Client: The target is a RelE/ParE family toxin from a type II toxin-antitoxin system of Cyclobacteriaceae.

Target sequence: MKYSLHFIEEARLDIKEAFQWYDSKLPELGNSFLDSLYKSLEVIERNPYQYQIQLRSIRKAVLKRFPYLVIFTIKGQRVIVLGVIHSSRNPTVWKKRT

Starting nanobody, numbered sequentially along the chain: QVQLVESGGGLVQAGGSLRLSCAASGSIGRIYSMGWYRQAPGKQREVVATSVSDEITIYADSVKGRFTISRDNDKNTVDLQMNNLKPEDTADYYCRATQRKSALYIEAYWGQGTQVTVSS

The predicted pose of the binder on its target:
Amino acid sequence: MKYSLHFIEEARLDIKEAFQWYDSKLPELGNSFLDSLYKSLEVIERNPYQYQIQLRSIRKAVLKRFPYLVIFTIKGQRVIVLGVIHSSRNPTVWKKRT
Amino acid sequence: QVQLVESGGGLVQAGGSLRLSCAASGSIGRIYSMGWYRQAPGKQREVVATSVSDEITIYADSVKGRFTISRDNDKNTVDLQMNNLKPEDTADYYCRATQRKSALYIEAYWGQGTQVTVSS
């Protein structure tokens, strides 16, 4: 069974900000971030329930090679990405985004 | 295996416009991102614009408001409309696409490039 991915506006902005940050530091680093993100999103899309609930219905996945978390919830056949957040950030950042 | 073919490059005067096109062909599975990158002589390759998952578009700050990326998932094409071109836009422009190869692997593909020259 395959889920569809959806992003709230704040999550789309998270991705743009992270990409621009890495791209400004080294050539190709922004691409590496996006590729790592895409790999994580594909895993989530295939089996989002494998991820432990953190709070209420919110789950998180850790990106490989980058200190970022994908914060999401599941509604029916939809995976709703609530955030792509630096792992050092205060959790209240995504808790406001339901 | 995926092949990417760019077209639409050329010589244009400052203030002019060009439209680049990139078409993916071959063993096409799900393409999650398609975008445009450029490399000027003596410089590192940089992103110009990229489309991720149809919901996310990223532009380099230097091209915002002047360039527009558009993607056609039925044709597996990505176009770059470049308006108000400046001499600093002179570069080789490359198409990049990524697709899933297996359950755990994605693969990135690059085109051969198309030259854009903007004269003053």

Consultant: All structures and effects on binding here are computed, not measured.

Client: What happens when the binder takes Arg30 to Ile, Glu55 to Asp and Thr57 to Asp?

Consultant: The mutant ranks about the same, so the starting sequence remains the working design. In CDR1, Ile30 gives up salt bridges to target Glu42 and Glu45, but also removes a positive charge near target Lys2. In CDR2, the shorter Asp55 keeps the salt bridge to target Arg12 while losing contact with target Phe7, and position 57 has little contact to lose. Binder Tyr59 gains a backbone hydrogen bond to target Gln20. These changes may offset one another.

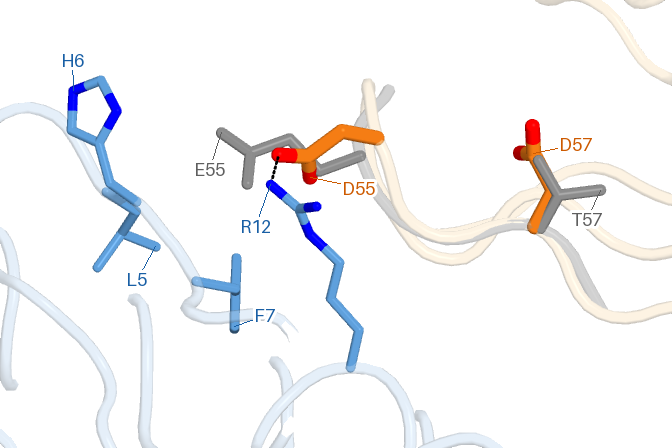
Glu55 to Asp and Thr57 to Asp, with old side chains gray, new ones orange, and target residues, including Phe7 and Arg12, blue. Only one of the repeated predictions is pictured each time, with dashes for its possible hydrogen bonds; some don't hold up in repeat predictions, and the text doesn't count them.

Client: What about Arg100 to Leu, in CDR3?

Consultant: Predicted affinity rises, and Leu100 enters the working design. Arginine forms a salt bridge with target Glu42 but sits close to target Arg46. Leucine still rests against Glu42 without bringing two positive charges together, a relief that probably outweighs the lost bridge. Binder Ser53 also gains a hydrogen bond to target Tyr38.

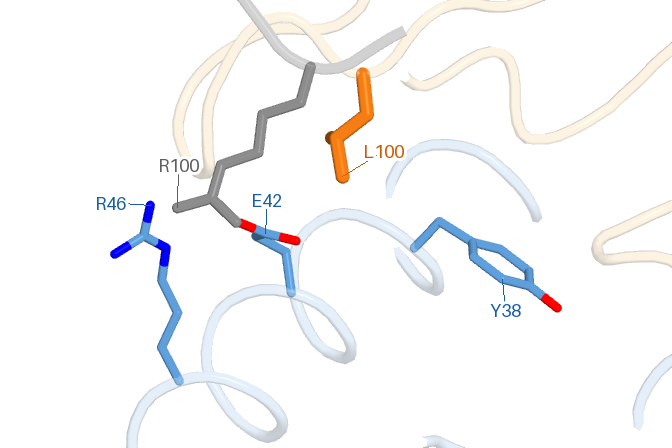
Arg100 to Leu, beside target Tyr38, Glu42 and Arg46.

Client: And Ala103 to Gly, in the same loop?

Consultant: The ranking hardly moves, and alanine stays. Its methyl group only grazes target Lys39, Glu42 and Val43, so there seems little to lose. Glycine makes no lasting contact, while binder Leu104 settles against Glu42.

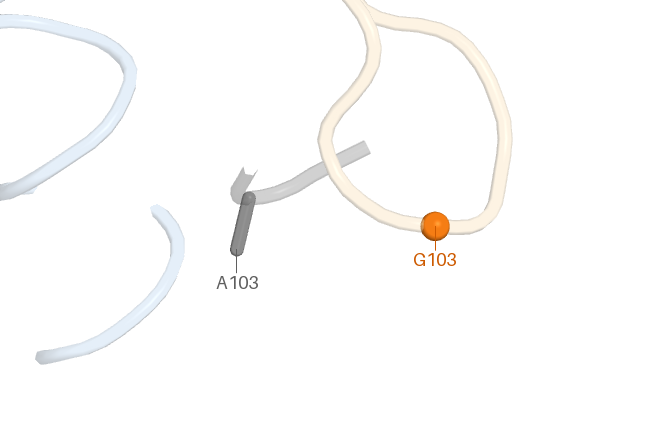
Ala103 to Gly, with the old binder overlaid on the new pose.

Client: How do Tyr32 to Ser, Leu104 to His and Ile106 to His fare together?

Consultant: They rank far worse. In CDR1, Ser32 still meets target Tyr38 but lacks tyrosine's hydrogen bond to target Asp35. In CDR3, His104 remains peripheral, while His106 keeps the contacts with target Asp35 and Lys39 and adds a hydrogen bond to the latter. Losing the tyrosine is a plausible cause, but this mutant cannot separate the substitutions.

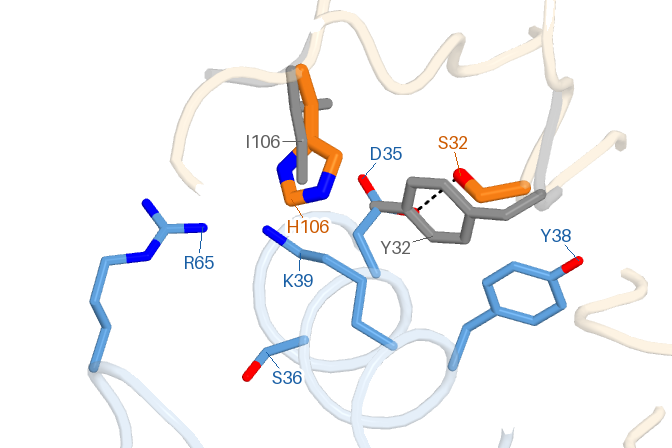
Ile106 to His and Tyr32 to Ser, overlaid near target Asp35, Tyr38 and Lys39.

Client: What does Tyr59 to Trp do in CDR2?

Consultant: It is predicted to destabilize the complex. Tyr59 hydrogen bonds through its backbone to target Gln20, which Trp59 merely brushes. Tryptophan has the same backbone atoms, so its larger ring presumably shifts how this segment sits.

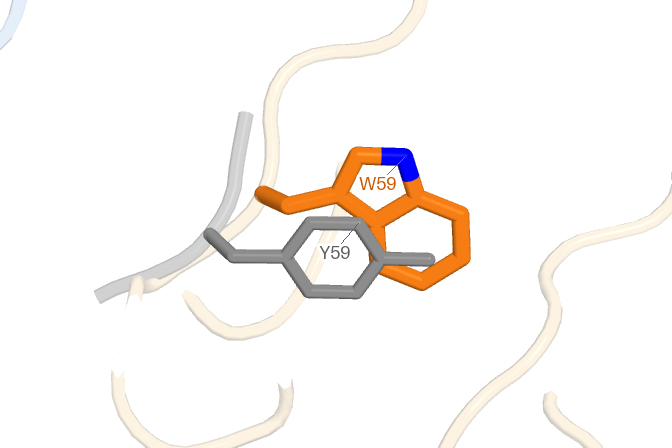
Tyr59 to Trp, with no target residue near enough to draw.

Client: Does Leu100 to Ile make a difference?

Consultant: It is about level by the score, so leucine is kept. Both isomers lie against target Glu42, suggesting that their branching matters little here. Binder Arg96 switches its salt bridge from target Glu28 to Asp35.

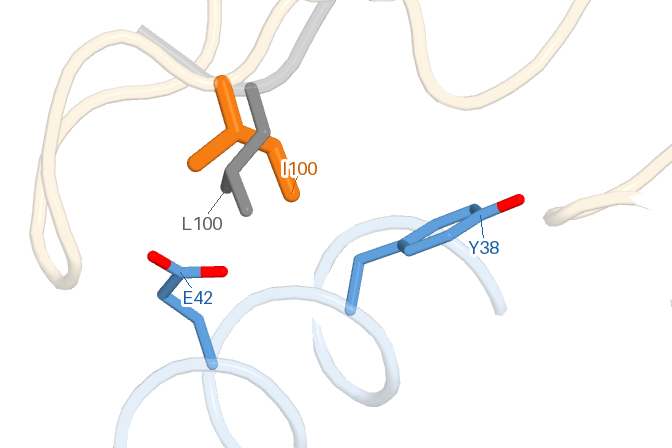
Leu100 to Ile, next to target Tyr38 and Glu42.

Client: How does Ala103 to Leu compare?

Consultant: Predicted affinity falls. Leucine makes fuller contact than alanine, pressing against target Glu42, Val43 and Arg46. However, binder Ser53 loses its hydrogen bond to target Tyr38, and binder Ile56 leaves target Arg12. Added bulk in CDR3 may disturb the fit of CDR2.

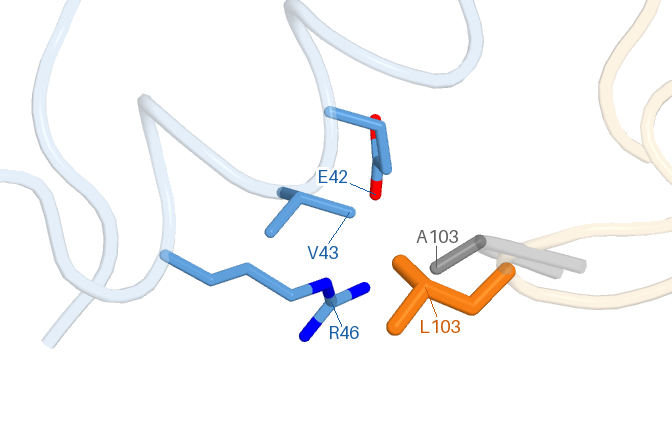
Ala103 to Leu, facing target Glu42, Val43 and Arg46.

Client: Suppose Glu55 to Gln, Ile56 to Phe and Ile106 to Leu are combined.

Consultant: Predicted affinity is essentially unchanged, and none is adopted. Neutral Gln55 loses the salt bridge to target Arg12, and its hydrogen bond moves from the backbone of target Phe7 to that of Leu5. Phe56 trades target Lys16 for Phe7, and Leu106 additionally reaches target Tyr38. Hydrogen bonds around Tyr38 rearrange, and binder Tyr32 loses its bond to target Asp35. The new contacts appear to be worth roughly as much as the old.

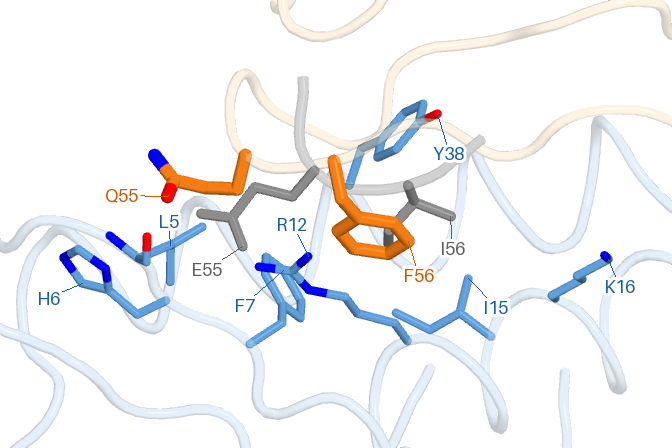
Ile56 to Phe and Glu55 to Gln, among target Leu5, Phe7, Arg12 and Ile15.

Client: What about Tyr32 to His on its own?

Consultant: That mutant is inferior by the score. Histidine stays against target Tyr38 and hydrogen bonds to it, but the bond to target Asp35 disappears. The smaller ring probably cannot reach as far as tyrosine's hydroxyl.

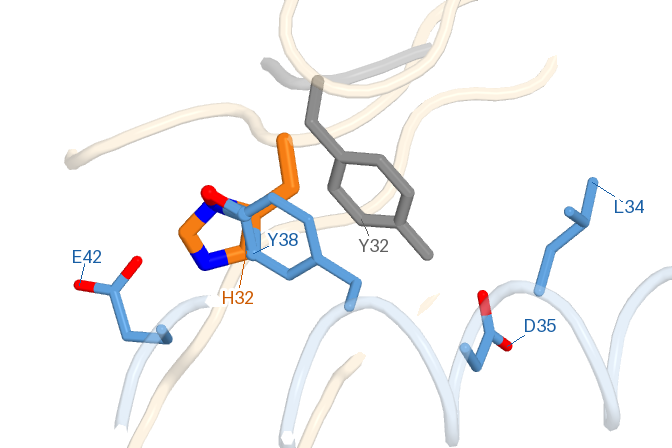
Tyr32 to His, near target Leu34, Asp35 and Tyr38.

Client: And Tyr32 to Arg?

Consultant: It ranks worse than the working design. Arginine gains salt bridges to target Glu42 and Glu45, but misses Asp35 and approaches the positive target Lys2. Salt bridges must repay the cost of stripping water from charged groups, and these apparently do not cover the losses.

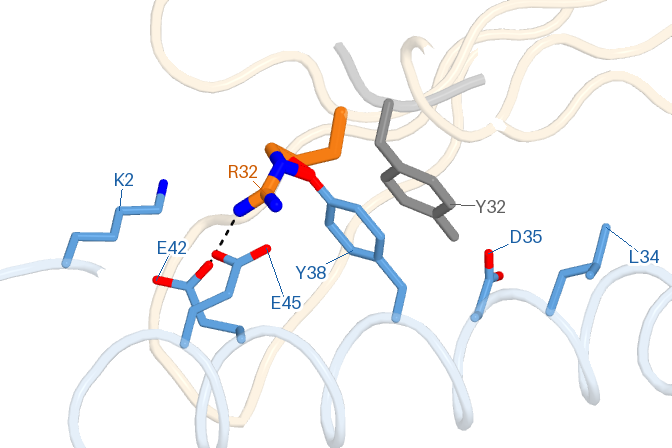
Tyr32 to Arg, with target Lys2, Asp35, Tyr38, Glu42 and Glu45.

Client: What does Tyr32 to Phe give?

Consultant: Predicted affinity drops. Only the hydroxyl is removed: the ring still lies on target Tyr38 and now meets Glu42, but cannot hydrogen bond to Asp35. Every replacement at binder position 32 loses that bond, which suggests it matters. Each also loses the bond from binder Ser53 to target Tyr38, so the cost may not be wholly local.

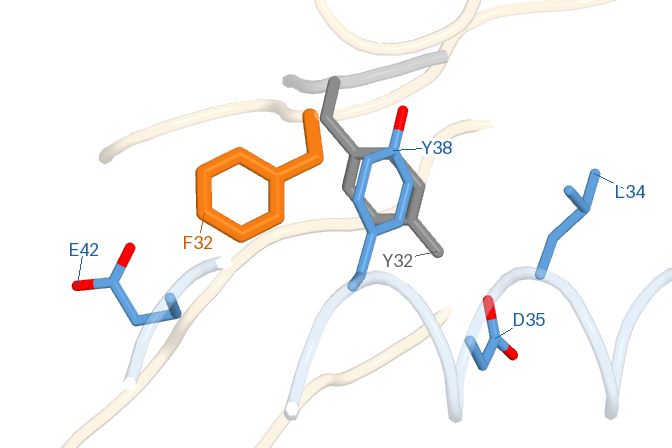
Tyr32 to Phe, beside target Asp35, Tyr38 and Glu42.

Client: Back in CDR3, how does Ala103 to Pro do?

Consultant: The substitution is predicted to destabilize the complex. Like alanine, proline only skims target Lys39, Glu42 and Val43, with a light touch on Arg46 too. Those contacts explain little, though its ring may constrain the loop unfavorably.

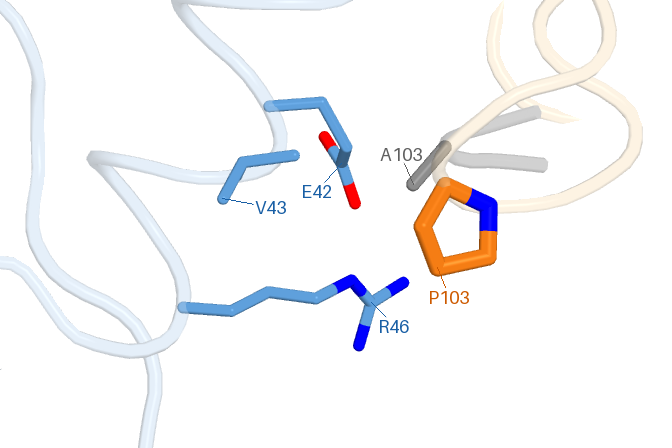
Ala103 to Pro, near target Glu42, Val43 and Arg46.

Client: And Ala103 to Ile?

Consultant: Predicted affinity falls sharply. Isoleucine makes only glancing contact with target Lys39, Val43 and Arg46, which does not account for so large an effect. With glycine tolerated and leucine, proline and isoleucine all penalized, this position seems to need a small residue.

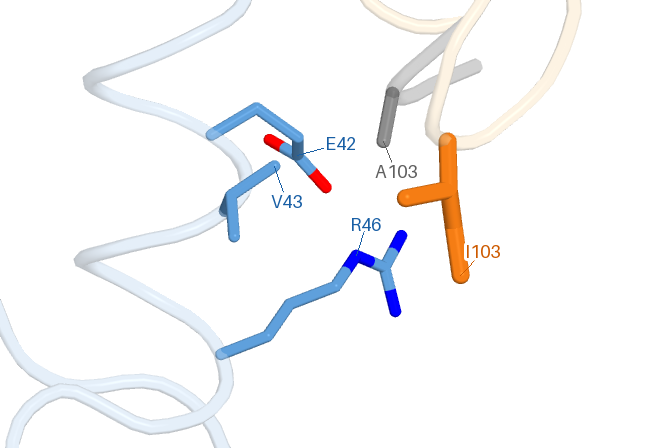
Ala103 to Ile, opposite target Glu42, Val43 and Arg46.

Client: What follows from Ile106 to Thr?

Consultant: The mutant is superior by the score, and Thr106 joins Leu100 in the working design. Threonine preserves isoleucine's contacts with target Asp35 and Lys39 and adds a hydrogen bond to Asp35. A compact polar side chain probably suits these charged neighbors better than a hydrocarbon. Binder Tyr32 also gains contact with target Leu34 and a hydrogen bond to the backbone of Asp35.

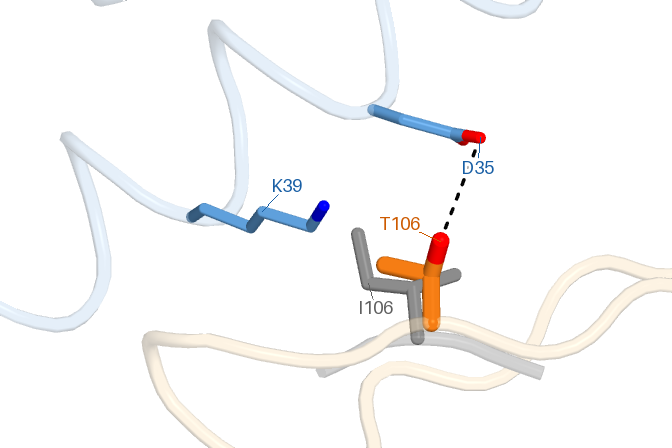
Ile106 to Thr, alongside target Asp35 and Lys39.

Client: How about Leu104 to Gly?

Consultant: It ranks worse. Leucine only brushes target Lys39 and Lys64, so direct contact is an unlikely explanation. Glycine may loosen CDR3, which would fit neighboring binder Ala103 losing its packing against target Glu42.

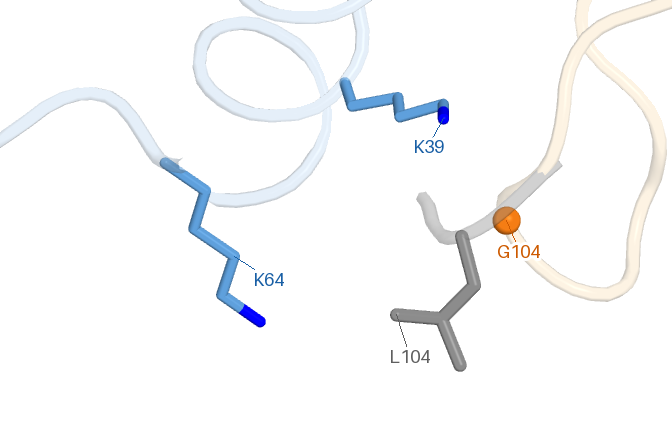
Leu104 to Gly, near target Lys39 and Lys64.

Client: And Leu104 to Arg?

Consultant: Predicted affinity holds steady, and leucine stays. Arginine just grazes target Lys39, leaving the rest of the interface intact. Since such different side chains are interchangeable while glycine is not, this position may matter mainly for loop shape.

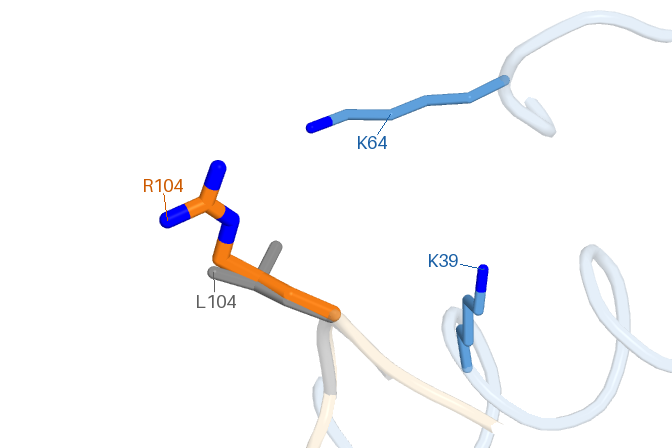
Leu104 to Arg, with target Lys39 and Lys64.

Client: What is the effect of Thr106 to Tyr?

Consultant: It is predicted to destabilize the complex greatly. Tyrosine still lies against target Asp35 and Lys39, but the hydrogen bond to Asp35 goes. Isoleucine lacks that bond too, so the ring's bulk may add to the penalty. Other contacts also lapse, including the salt bridge from binder Arg30 to target Glu45.

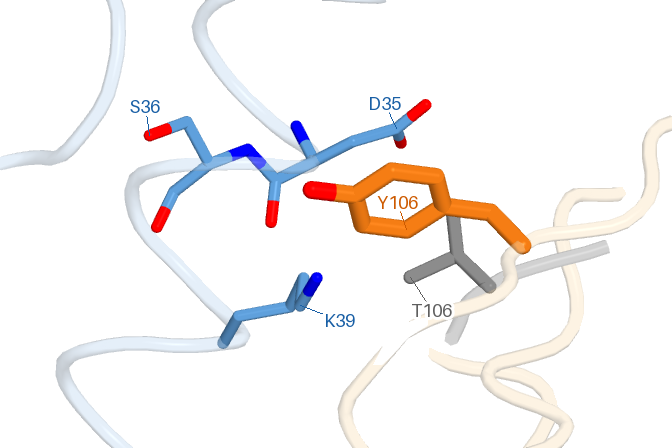
Thr106 to Tyr, by target Asp35, Ser36 and Lys39.

Client: What happens with Val52 to Phe, Ser53 to Ile and Asp54 to Gly, all in CDR2?

Consultant: The mutant ranks better and becomes the working design. Where valine meets only target Tyr38, Phe52 spreads over Leu34, Leu37, Tyr38 and Leu41, a hydrophobic helix face suited to an aromatic ring. Ile53 gives up serine's hydrogen bond to Tyr38 but keeps the packing and reaches target Phe7. Gly54 makes a backbone hydrogen bond to target Arg12, where aspartate has no lasting partner. Burying more nonpolar surface is a likely benefit, though the credit cannot be divided from this mutant.

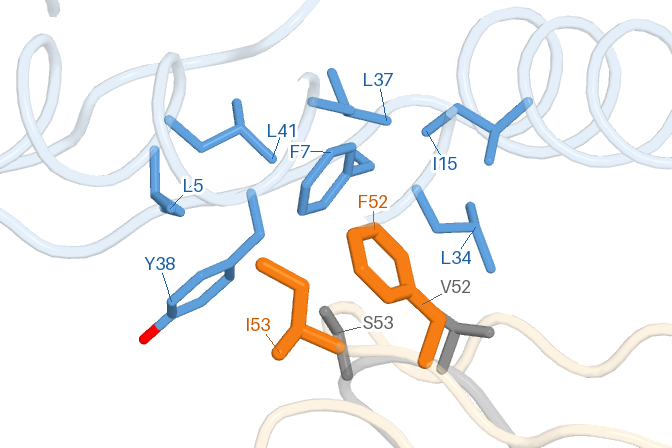
Val52 to Phe and Ser53 to Ile, with target Phe7, Leu34, Leu37, Tyr38 and Leu41.

Client: And Phe52 to Ala?

Consultant: That is far inferior by the score. Alanine loses the target leucines and scarcely reaches Tyr38, while binder Tyr32, Thr50 and Leu100 also lose packing. Since Ile53 and Gly54 remain, this isolates the phenyl ring as important in that loop, without showing what its neighbors contribute.

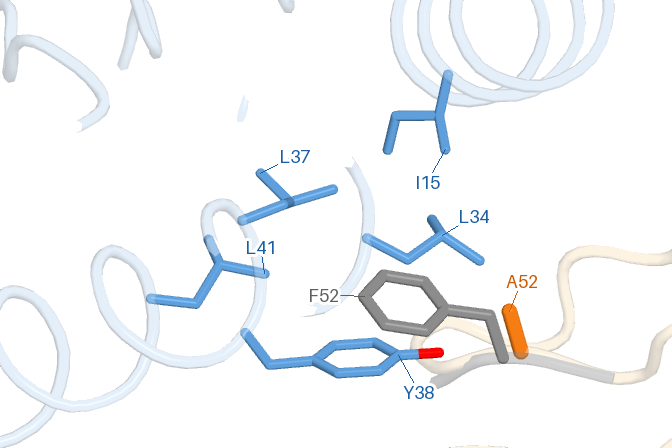
Phe52 to Ala, facing target Leu34, Leu37, Tyr38 and Leu41.

Client: Which design comes out best overall?

Consultant: The one carrying Val52 to Phe, Ser53 to Ile, Asp54 to Gly, Arg100 to Leu and Ile106 to Thr. It ranks far better than the start, and its interface is predicted with confidence.

Its sequence is: QVQLVESGGGLVQAGGSLRLSCAASGSIGRIYSMGWYRQAPGKQREVVATSFIGEITIYADSVKGRFTISRDNDKNTVDLQMNNLKPEDTADYYCRATQLKSALYTEAYWGQGTQVTVSS

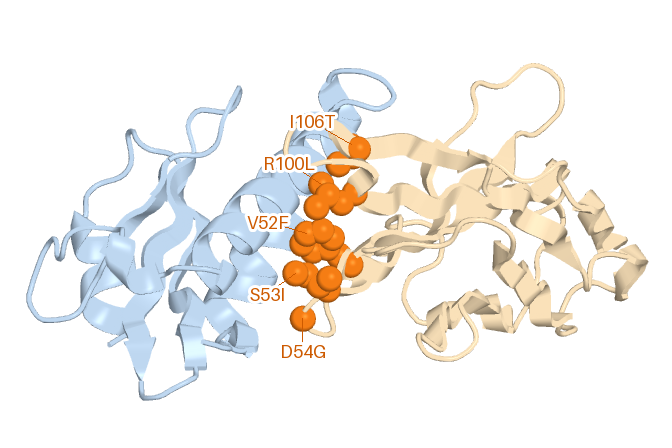
The whole final complex, with the target pale blue, the binder pale orange and side chains that differ from the start as orange spheres.

Client: So what does this target want from a binder?

Consultant: The predictions favor hydrophobic coverage by CDR2: a large aromatic at position 52 against target Leu34, Leu37, Tyr38 and Leu41, with binder Ile53 alongside. Binder Ile56 and Ile58 line the target helix running through Arg12 to Gln20, though neither is varied alone.

Around target Asp35, they favor well-placed hydroxyls. Binder position 32 does best as tyrosine, which bonds to Asp35 while resting on target Tyr38. Position 106 does best as the small, polar threonine, although in the final complex it keeps only its packing against target Lys39. At position 100, an uncharged leucine or isoleucine is preferred near target Glu42 and Arg46.

On the binder, the predictions argue against arginine at 32 or 100, anything larger than alanine at 103, glycine at 104, tyrosine at 106, tryptophan at 59 and shrinking 52 to alanine. They reward added bulk on the target's leucine patch, and favor compact residues where CDR3 meets its charged surface.